Mutating a minibinder against the carrier domain of aclP

A lone tyrosine stands out among the leucines and polar side chains of this site on the carrier domain of aclP, a nonribosomal peptide synthetase from Aspergillus oryzae. All structures here are predicted, and the binding outcomes are computed from them rather than measured.

The target sequence is: SPMEKLVGDAFRDILQLGKDVALHTHSSFRELGGHSLLQLLLATRISQGVNRQVPLYVVAQHDRIDHLAAAIDSGL

The starting design, an 81-residue minibinder, is: SLLGVMEAFLAQADLEAKDAIEKGESLDEIIKAFEKQKDVNIEFMKENASDEEVKIFKKDYKDFLKKLKKMAKEAKKKRKQ

Predicted complex (target, then binder):
């Protein structure tokens, strides 16, 4: 989905992943090397992409691309 | 509890900020992100927690931001020495 692409691009940017790293809808931010401070930066990056502020709790509680994209789409 | 989850997040973030400084990384983007997100994070807490929990979170958020700014200032001083 478009939101999953936006979230995946944000994952790649924040985790500094190369284009050769495959991202899937089930990809986990923490399993890819993410942690609490990076989740803050992730929330900022996603907020810029969707042109609204996404609460930190939403990012912290939805670790997978698909779950986080669904949460953002639902208006969380 | 939502407050407990957020306080655990801030505690972990504190440890990670200290590690980042030891590695020579800047906290400037992190501080800016916390400042930008303050209102939305507090509003989310207001919608999902008690008034007492909101008061505690506001204080914790403000105190954590102050701590990050102090750590960043001290790190810059050490690099000049």
């Amino acid at each position: 989905s478009p939101m999953e692409k936006l979230v995946g691009d944000a994952f790649r940017d924040i985790l500094q992943l190369g284009k050769d790293v495959a991202l899937h809808t089930h990809s986990s931010f923490r399993e890819l090397g993410g942690h609490s401070l990076l989740q803050l930066l992730l929330a900022t990056r996603i907020s810029q992409g969707v042109n609204r502020q996404v609460p930190l709790y939403v990012v912290a509680q939805h670790d997978r691309i698909d779950h986080l994209a669904a949460a953002i789409d639902s208006g969380l | 509890s939502l407050l407990g989850v957020m306080e655990a997040f801030l505690a972990q973030a504190d440890l990670e900020a200290k590690d980042a400084i030891e590695k020579g990384e800047s906290l400037d983007e992190i501080i800016k992100a916390f400042e930008k997100q303050k209102d939305v994070n507090i509003e989310f807490m207001k919608e999902n927690a008690s008034d007492e929990e909101v008061k505690i979170f506001k204080k914790d958020y403000k105190d954590f931001l102050k701590k990050l700014k102090k750590m960043a200032k001290e790190a810059k001083k050490k690099r000049k020495q």

That tyrosine is the target's Y57, and binder residues L2, V5, M6 and F44 gather around it. The binder's first helix runs from there to the target's H35, S36 and L37, while its second helix covers the target's L40, L41 and P55. Each trial is made from, and compared with, the best design so far, called the parent.

What does E16L, in the binder's first helix, do to the starting design?

Result: Computed binding goes down. The glutamate hydrogen-bonds to the target's H35 and to the backbone of S36 and L37, where a target helix begins. An acidic group suits the exposed backbone amides at such a spot. Leucine cannot make these bonds, which may be why the variant has no reliable predicted pose.

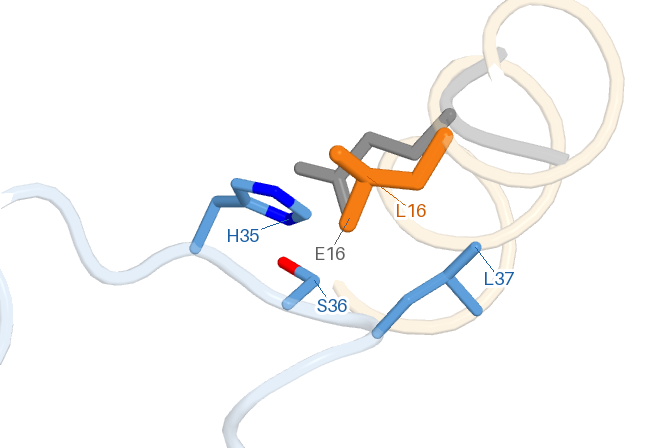
E16L is overlaid on the parent's pose, with the old side chain gray, the new one orange and target residues H35, S36 and L37 blue. Here and below, any dashes link polar atoms that lie close in one sampled model; some don't hold up in repeat predictions, and the text doesn't count them.

What if A13S adds a hydroxyl one turn earlier?

Result: Predicted affinity is lower. The alanine only grazes the target's S36 and L37, and the serine variant cannot be placed with confidence. A polar group may be unwelcome beside the leucine.

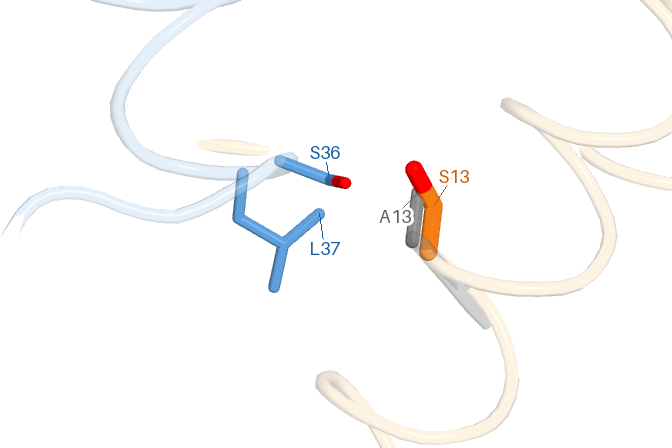
A13S is shown with target residues S36 and L37.

How does Q37R fare in the second helix?

Result: Computed binding goes down. The glutamine hydrogen-bonds to the target's T44 and the backbone of L40. With arginine the binder's position becomes uncertain, perhaps because the longer, charged side chain does not fit the same space.

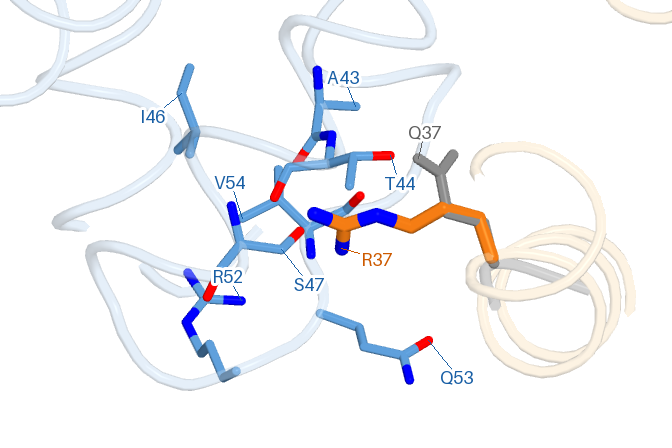
Q37R is overlaid on the parent's pose near target residues A43, T44, S47, Q53 and V54.

What happens when F9M and F44M exchange a phenylalanine in each helix for methionine?

Result: The pair has lower predicted affinity, and no dependable pose emerges. Binder F9 lies against the target's S36, Q39, L56 and A60, and binder F44 against its P55, Y57 and V58. Flexible chains may cover these surfaces less well than rings, but either mutation could be responsible.

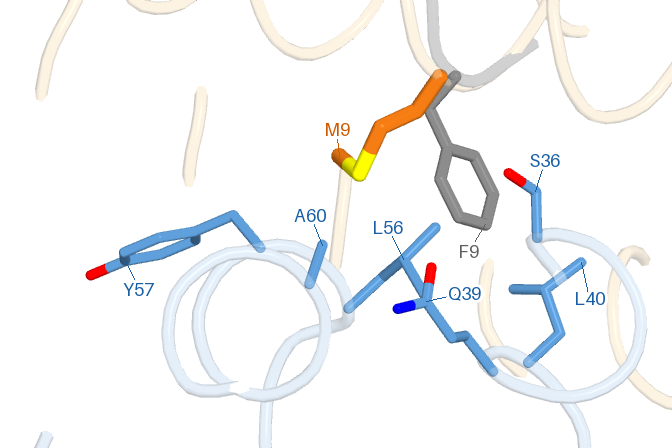
F9M is shown among target residues S36, Q39, L56 and A60.

Does the extra carbon of V40I matter?

Result: Computed binding goes down. The valine, in the second helix, rests on the target's loop residues Q53 and P55. The variant's placement is unclear, so contacts cannot explain the cost of such a modest change.

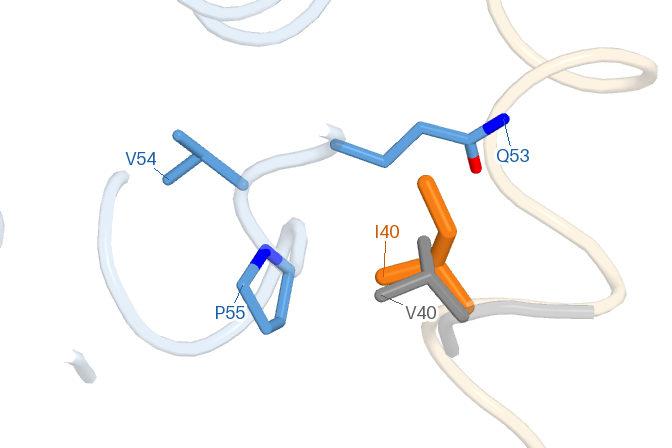
V40I is overlaid on the parent's pose beside target residues Q53, V54 and P55.

What comes of enlarging one residue and shrinking its neighbor, with A33Y and F34V?

Result: Predicted affinity is lower. Both original residues touch the target's L40 from the second helix, and the variant finds no settled pose. Tyrosine may crowd that leucine, or valine may fall short of it.

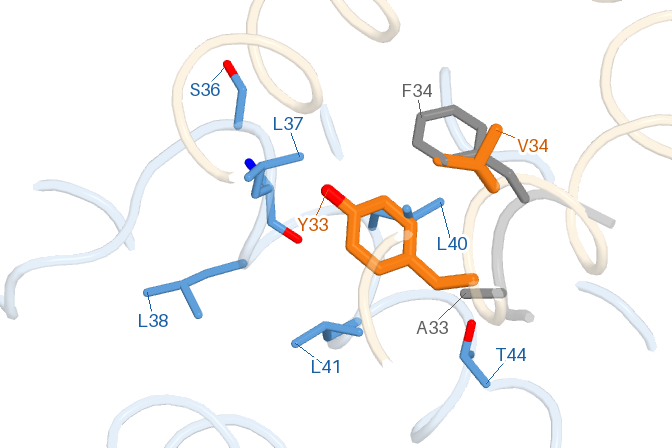
A33Y and F34V are overlaid on the parent's pose near target residues L37, L40, L41 and T44.

What does L2P do at the start of the first helix?

Result: Computed binding goes up by a large margin, and this variant becomes the parent. Proline lies against the target's Y57, as leucine does, and binder E29 gains a contact with the target's L41. Proline is well tolerated at the start of a helix and often stacks against aromatic rings, so it may steady this end of the interface. The contacts alone do not explain the size of the gain.

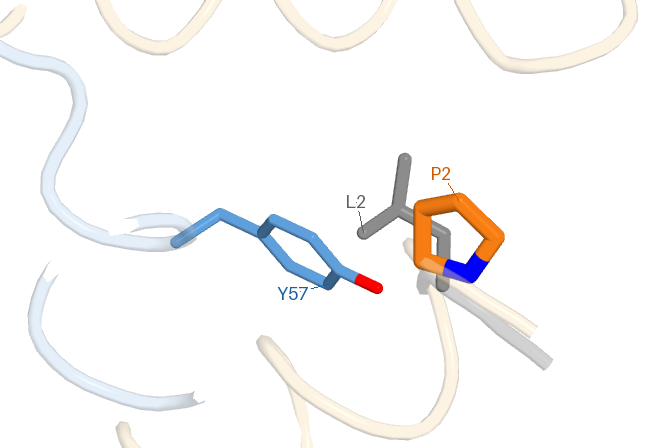
L2P is shown beside target residue Y57.

How does the new parent respond to an aromatic ring from A13F?

Result: Predicted affinity is lower. Phenylalanine reaches the target's S36, L37 and L40, where alanine hardly makes contact. More contact does not help here, possibly because the rigid ring fits awkwardly.

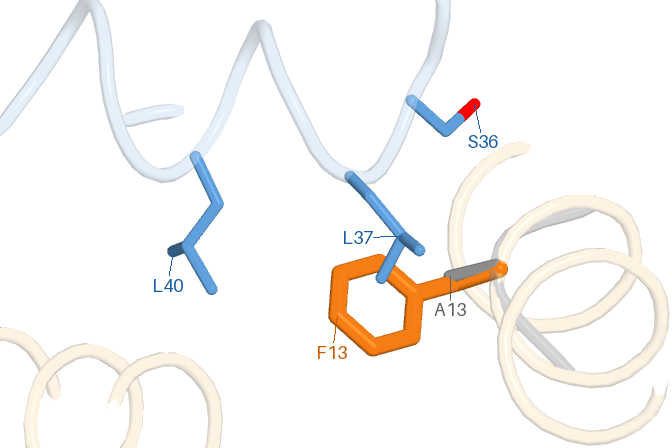
A13F is shown with target residues S36, L37 and L40.

What about E16G together with A17L?

Result: Computed binding goes down sharply. Glycine gives up the glutamate's hydrogen bonds and only brushes the target's L37, which the new leucine now contacts. Other contacts shift, with binder Q12 leaving the target's S36 and binder Q37 bonding to the backbone of its V54. The lost glutamate is a likely cause, given E16L, though glycine may also loosen the helix and A17L is not tested alone.

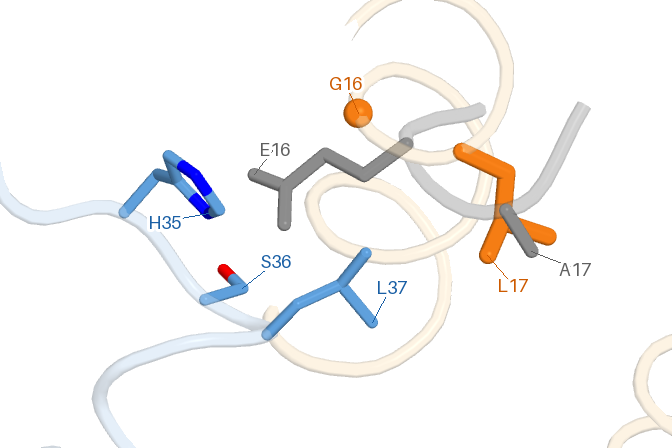
E16G and A17L are shown near target residues H35, S36 and L37.

What if I30K puts a charge in the second helix?

Result: Predicted affinity is about the same, and the parent is kept. Lysine retains the isoleucine's contacts with the target's L37 and L40 but not L41, while binder A13 gains contact with the target's L37. The lysine's hydrocarbon stem may stand in for much of the isoleucine.

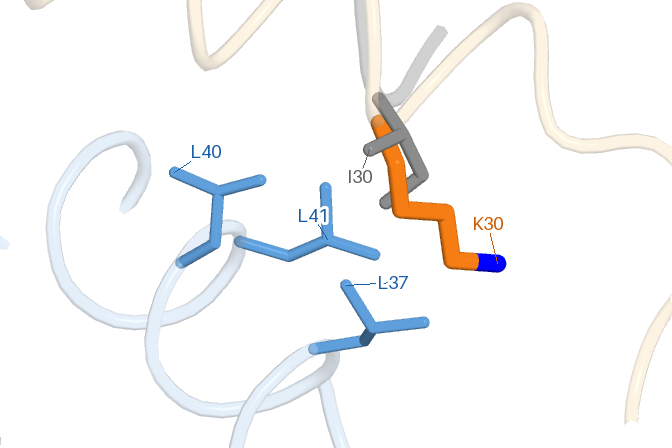
I30K is shown with target residues L37, L40 and L41.

How do K36E and F44I fare together?

Result: Predicted affinity is far lower, and the binder can no longer be placed reliably. In the parent, binder K36 merely skims the target's T44, Q48 and Q53, whereas binder F44 sits against its P55 and Y57. Losing the ring seems the likelier cause, but the charge reversal may contribute.

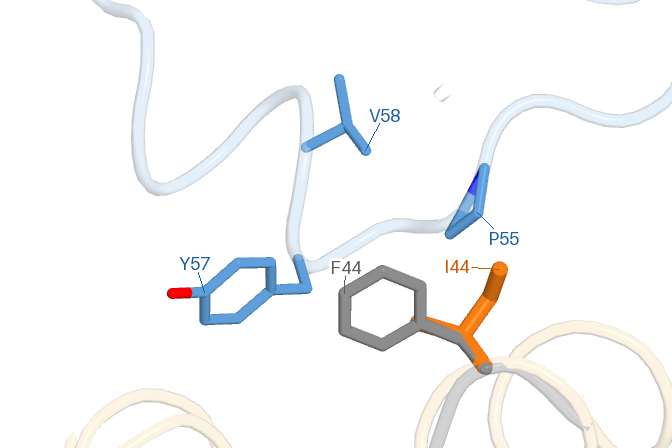
F44I is overlaid on the parent's pose near target residues P55, Y57 and V58.

What does V40I do now that the parent carries P2?

Result: Computed binding is essentially unchanged, and valine stays. Isoleucine keeps the contact with the target's Q53 and loses that with P55. The same mutation sets back the starting design, so its effect appears to depend on the rest of the binder.

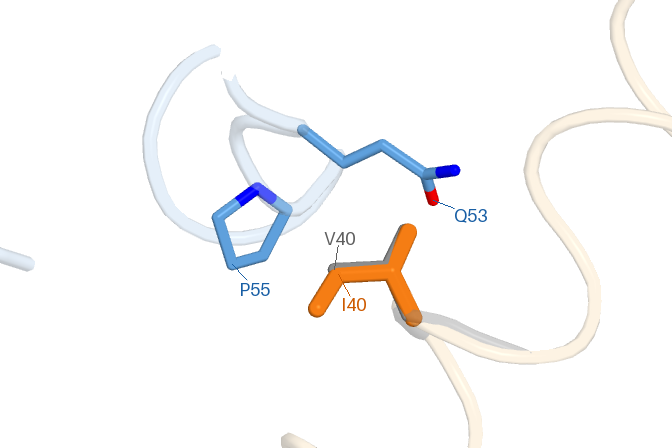
V40I is shown beside target residues Q53 and P55.

What follows from trimming a side chain in each helix, with Q12A and K36G?

Result: Computed binding goes up, and both mutations pass into the parent. Alanine keeps only a trace of the glutamine's contact with the target's S36, while the glycine's backbone forms a hydrogen bond to the target's Q53. Binder A13 gains contact with the target's L37, and binder F9 loses its contact with the target's Q39. Removing long side chains may let the helices settle better, though neither mutation can be credited alone.

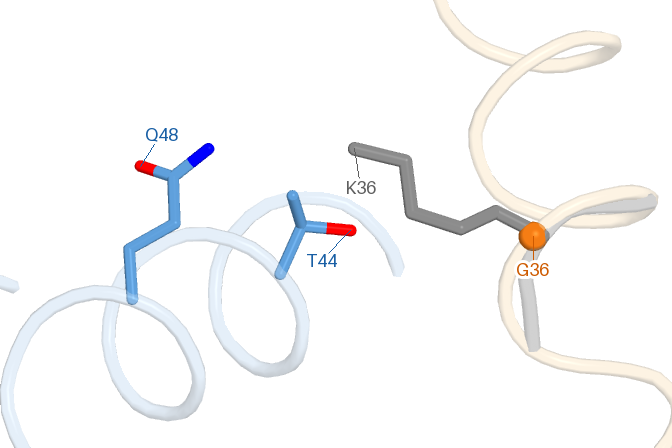
K36G is shown near target residues T44 and Q48.

What happens when A13F is paired with I42V?

Result: Predicted affinity is lower. The ring again meets the target's S36, L37 and L40, but binder E16 loses its hydrogen bonds to the target's H35 and S36 backbone, and binder M6 leaves the target's L56. Some new contacts elsewhere do not compensate. Binder position 42 has no consistent target contact with either residue, so this trial and the earlier A13F both point toward the ring.

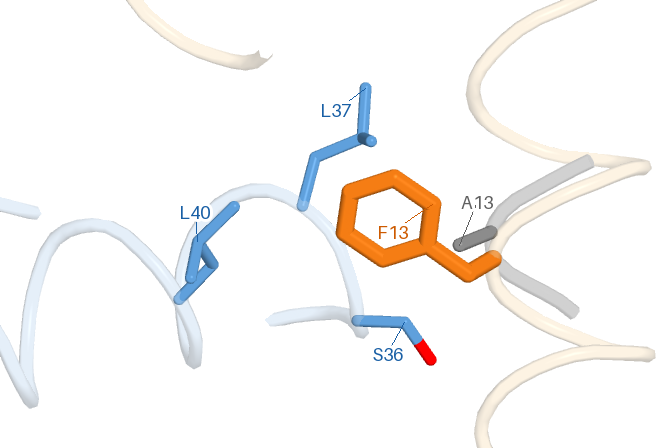
A13F is shown against target residues S36, L37 and L40.

How does a larger hydrophobic residue fare in A33L?

Result: Computed binding goes down. Like alanine, leucine touches the target's L40. Binder F9 and F34 pick up contacts, but binder V5, A13 and E29 lose theirs with the target's Q61, L37 and L41, respectively. The added bulk may shift the binder, a reading that also fits the trial containing A33Y.

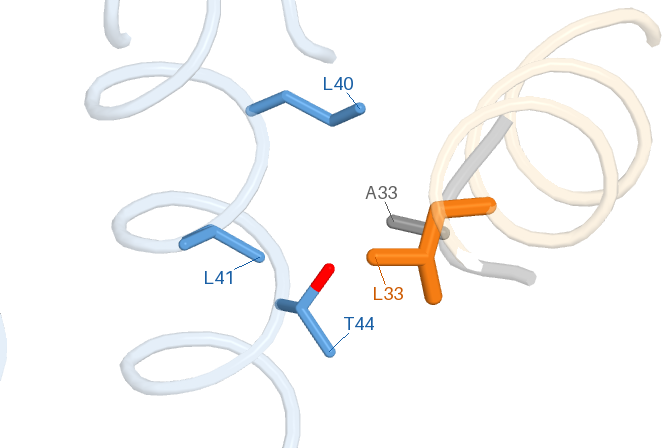
A33L is shown with target residues L40, L41 and T44.

What if A13Q and V40H bring in larger polar side chains?

Result: Predicted affinity is much lower, with no trustworthy pose. The parent's alanine touches the target's L37, and its valine the target's Q53 and P55. Burying polar groups against leucine and proline could be costly, but the two effects cannot be separated.

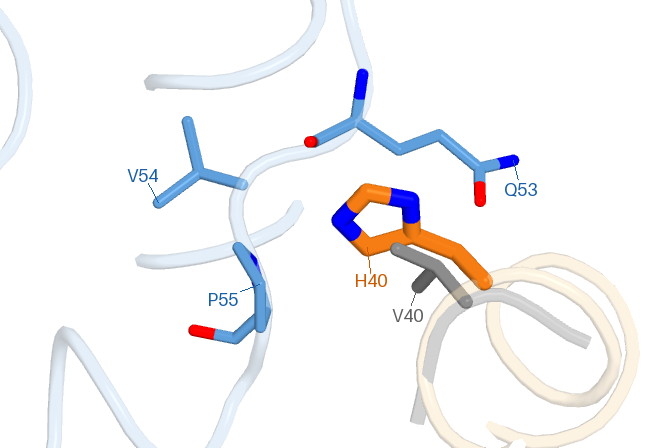
V40H is shown beside target residues Q53, V54 and P55.

What do E16D and Q37M do in combination?

Result: Computed binding goes down. The shorter aspartate still bonds to the backbone of the target's S36 but only touches H35 and L37. Methionine trades the glutamine's hydrogen bonds for contact with the target's A43 and P55. Lost polar bonds at either position could account for the decline.

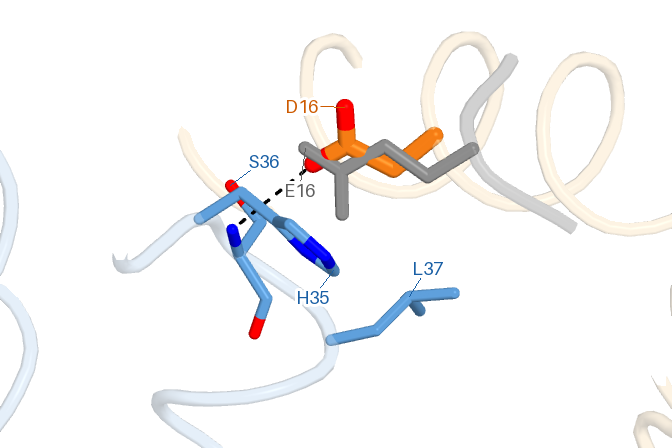
E16D is shown with target residues H35, S36 and L37.

How does the parent respond to F9Q and A13M, on adjacent turns of the first helix?

Result: Predicted affinity is higher, and both mutations are kept. Glutamine preserves the phenylalanine's contacts with the target's S36 and L56 and adds hydrogen bonds to its Q39 and S36 backbone. Methionine extends from the target's L37 to S36 and L40 as well, perhaps bending to fit where phenylalanine cannot. Binder I30 loses contact with the target's L40, and binder G36 its bond to the target's Q53. The gain belongs to the pair, since neither is tried alone.

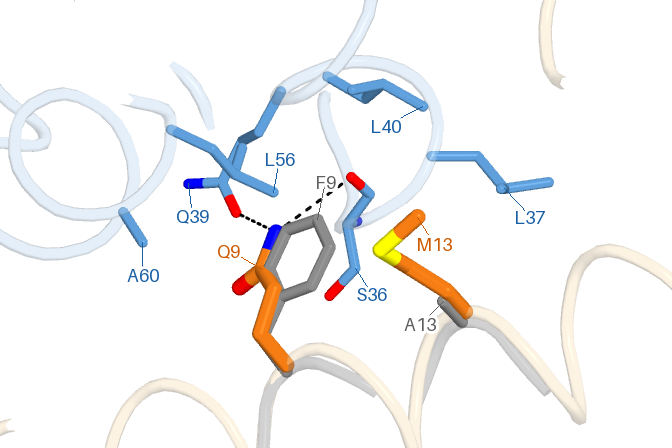
F9Q and A13M are shown among target residues S36, L37, Q39, L40 and L56.

The best design overall carries L2P, F9Q, Q12A, A13M and K36G, and its predicted affinity is far higher than that of the start. Its sequence is: SPLGVMEAQLAAMDLEAKDAIEKGESLDEIIKAFEGQKDVNIEFMKENASDEEVKIFKKDYKDFLKKLKKMAKEAKKKRKQ

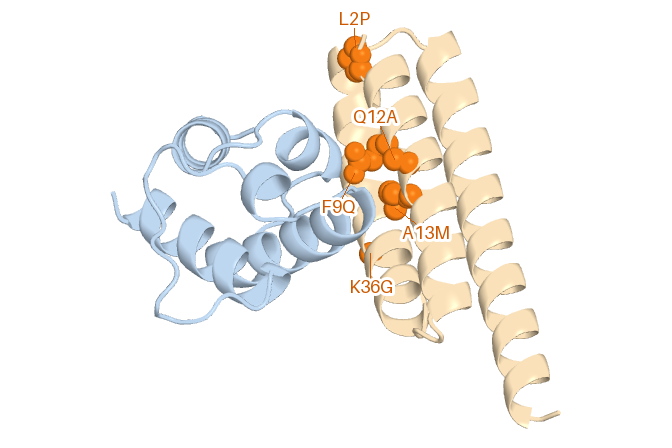
The whole final complex is shown with the target pale blue, the binder pale orange and the side chains that differ from the start as orange spheres.

What, then, does this target want from a binder? Around the target's P55, L56 and Y57, the predictions favor a hydrophobic cover made of binder P2, V5, M6 and F44. Proline at position 2 is the clearest single gain, and both trials that replace F44 do worse, though each includes another mutation. Beside the target's Q53 and P55, the binder's compact V40 is not improved on.

Over the target's L37, L40 and L41, the predictions favor nonpolar surface of the right shape: a small binder A33 next to F34, isoleucine or a lysine stem at position 30, and flexible methionine at 13, at least alongside Q9. Small residues at binder positions 12 and 36 are favored as a pair.

The favored polar residues are those that reach the target's backbone. Binder E16 caps the target helix at S36 and L37 and bonds to H35, and binder Q9 bonds to the target's S36 backbone and to Q39. In the final model, binder Q37 has changed partners to the backbone of the target's V54 and L56, while binder N41, never mutated, bonds to that of L56 and Y57. The predictions argue against shortening or removing the binder's glutamate at 16, replacing its glutamine at 37, adding bulk at 33, or putting serine or phenylalanine at 13.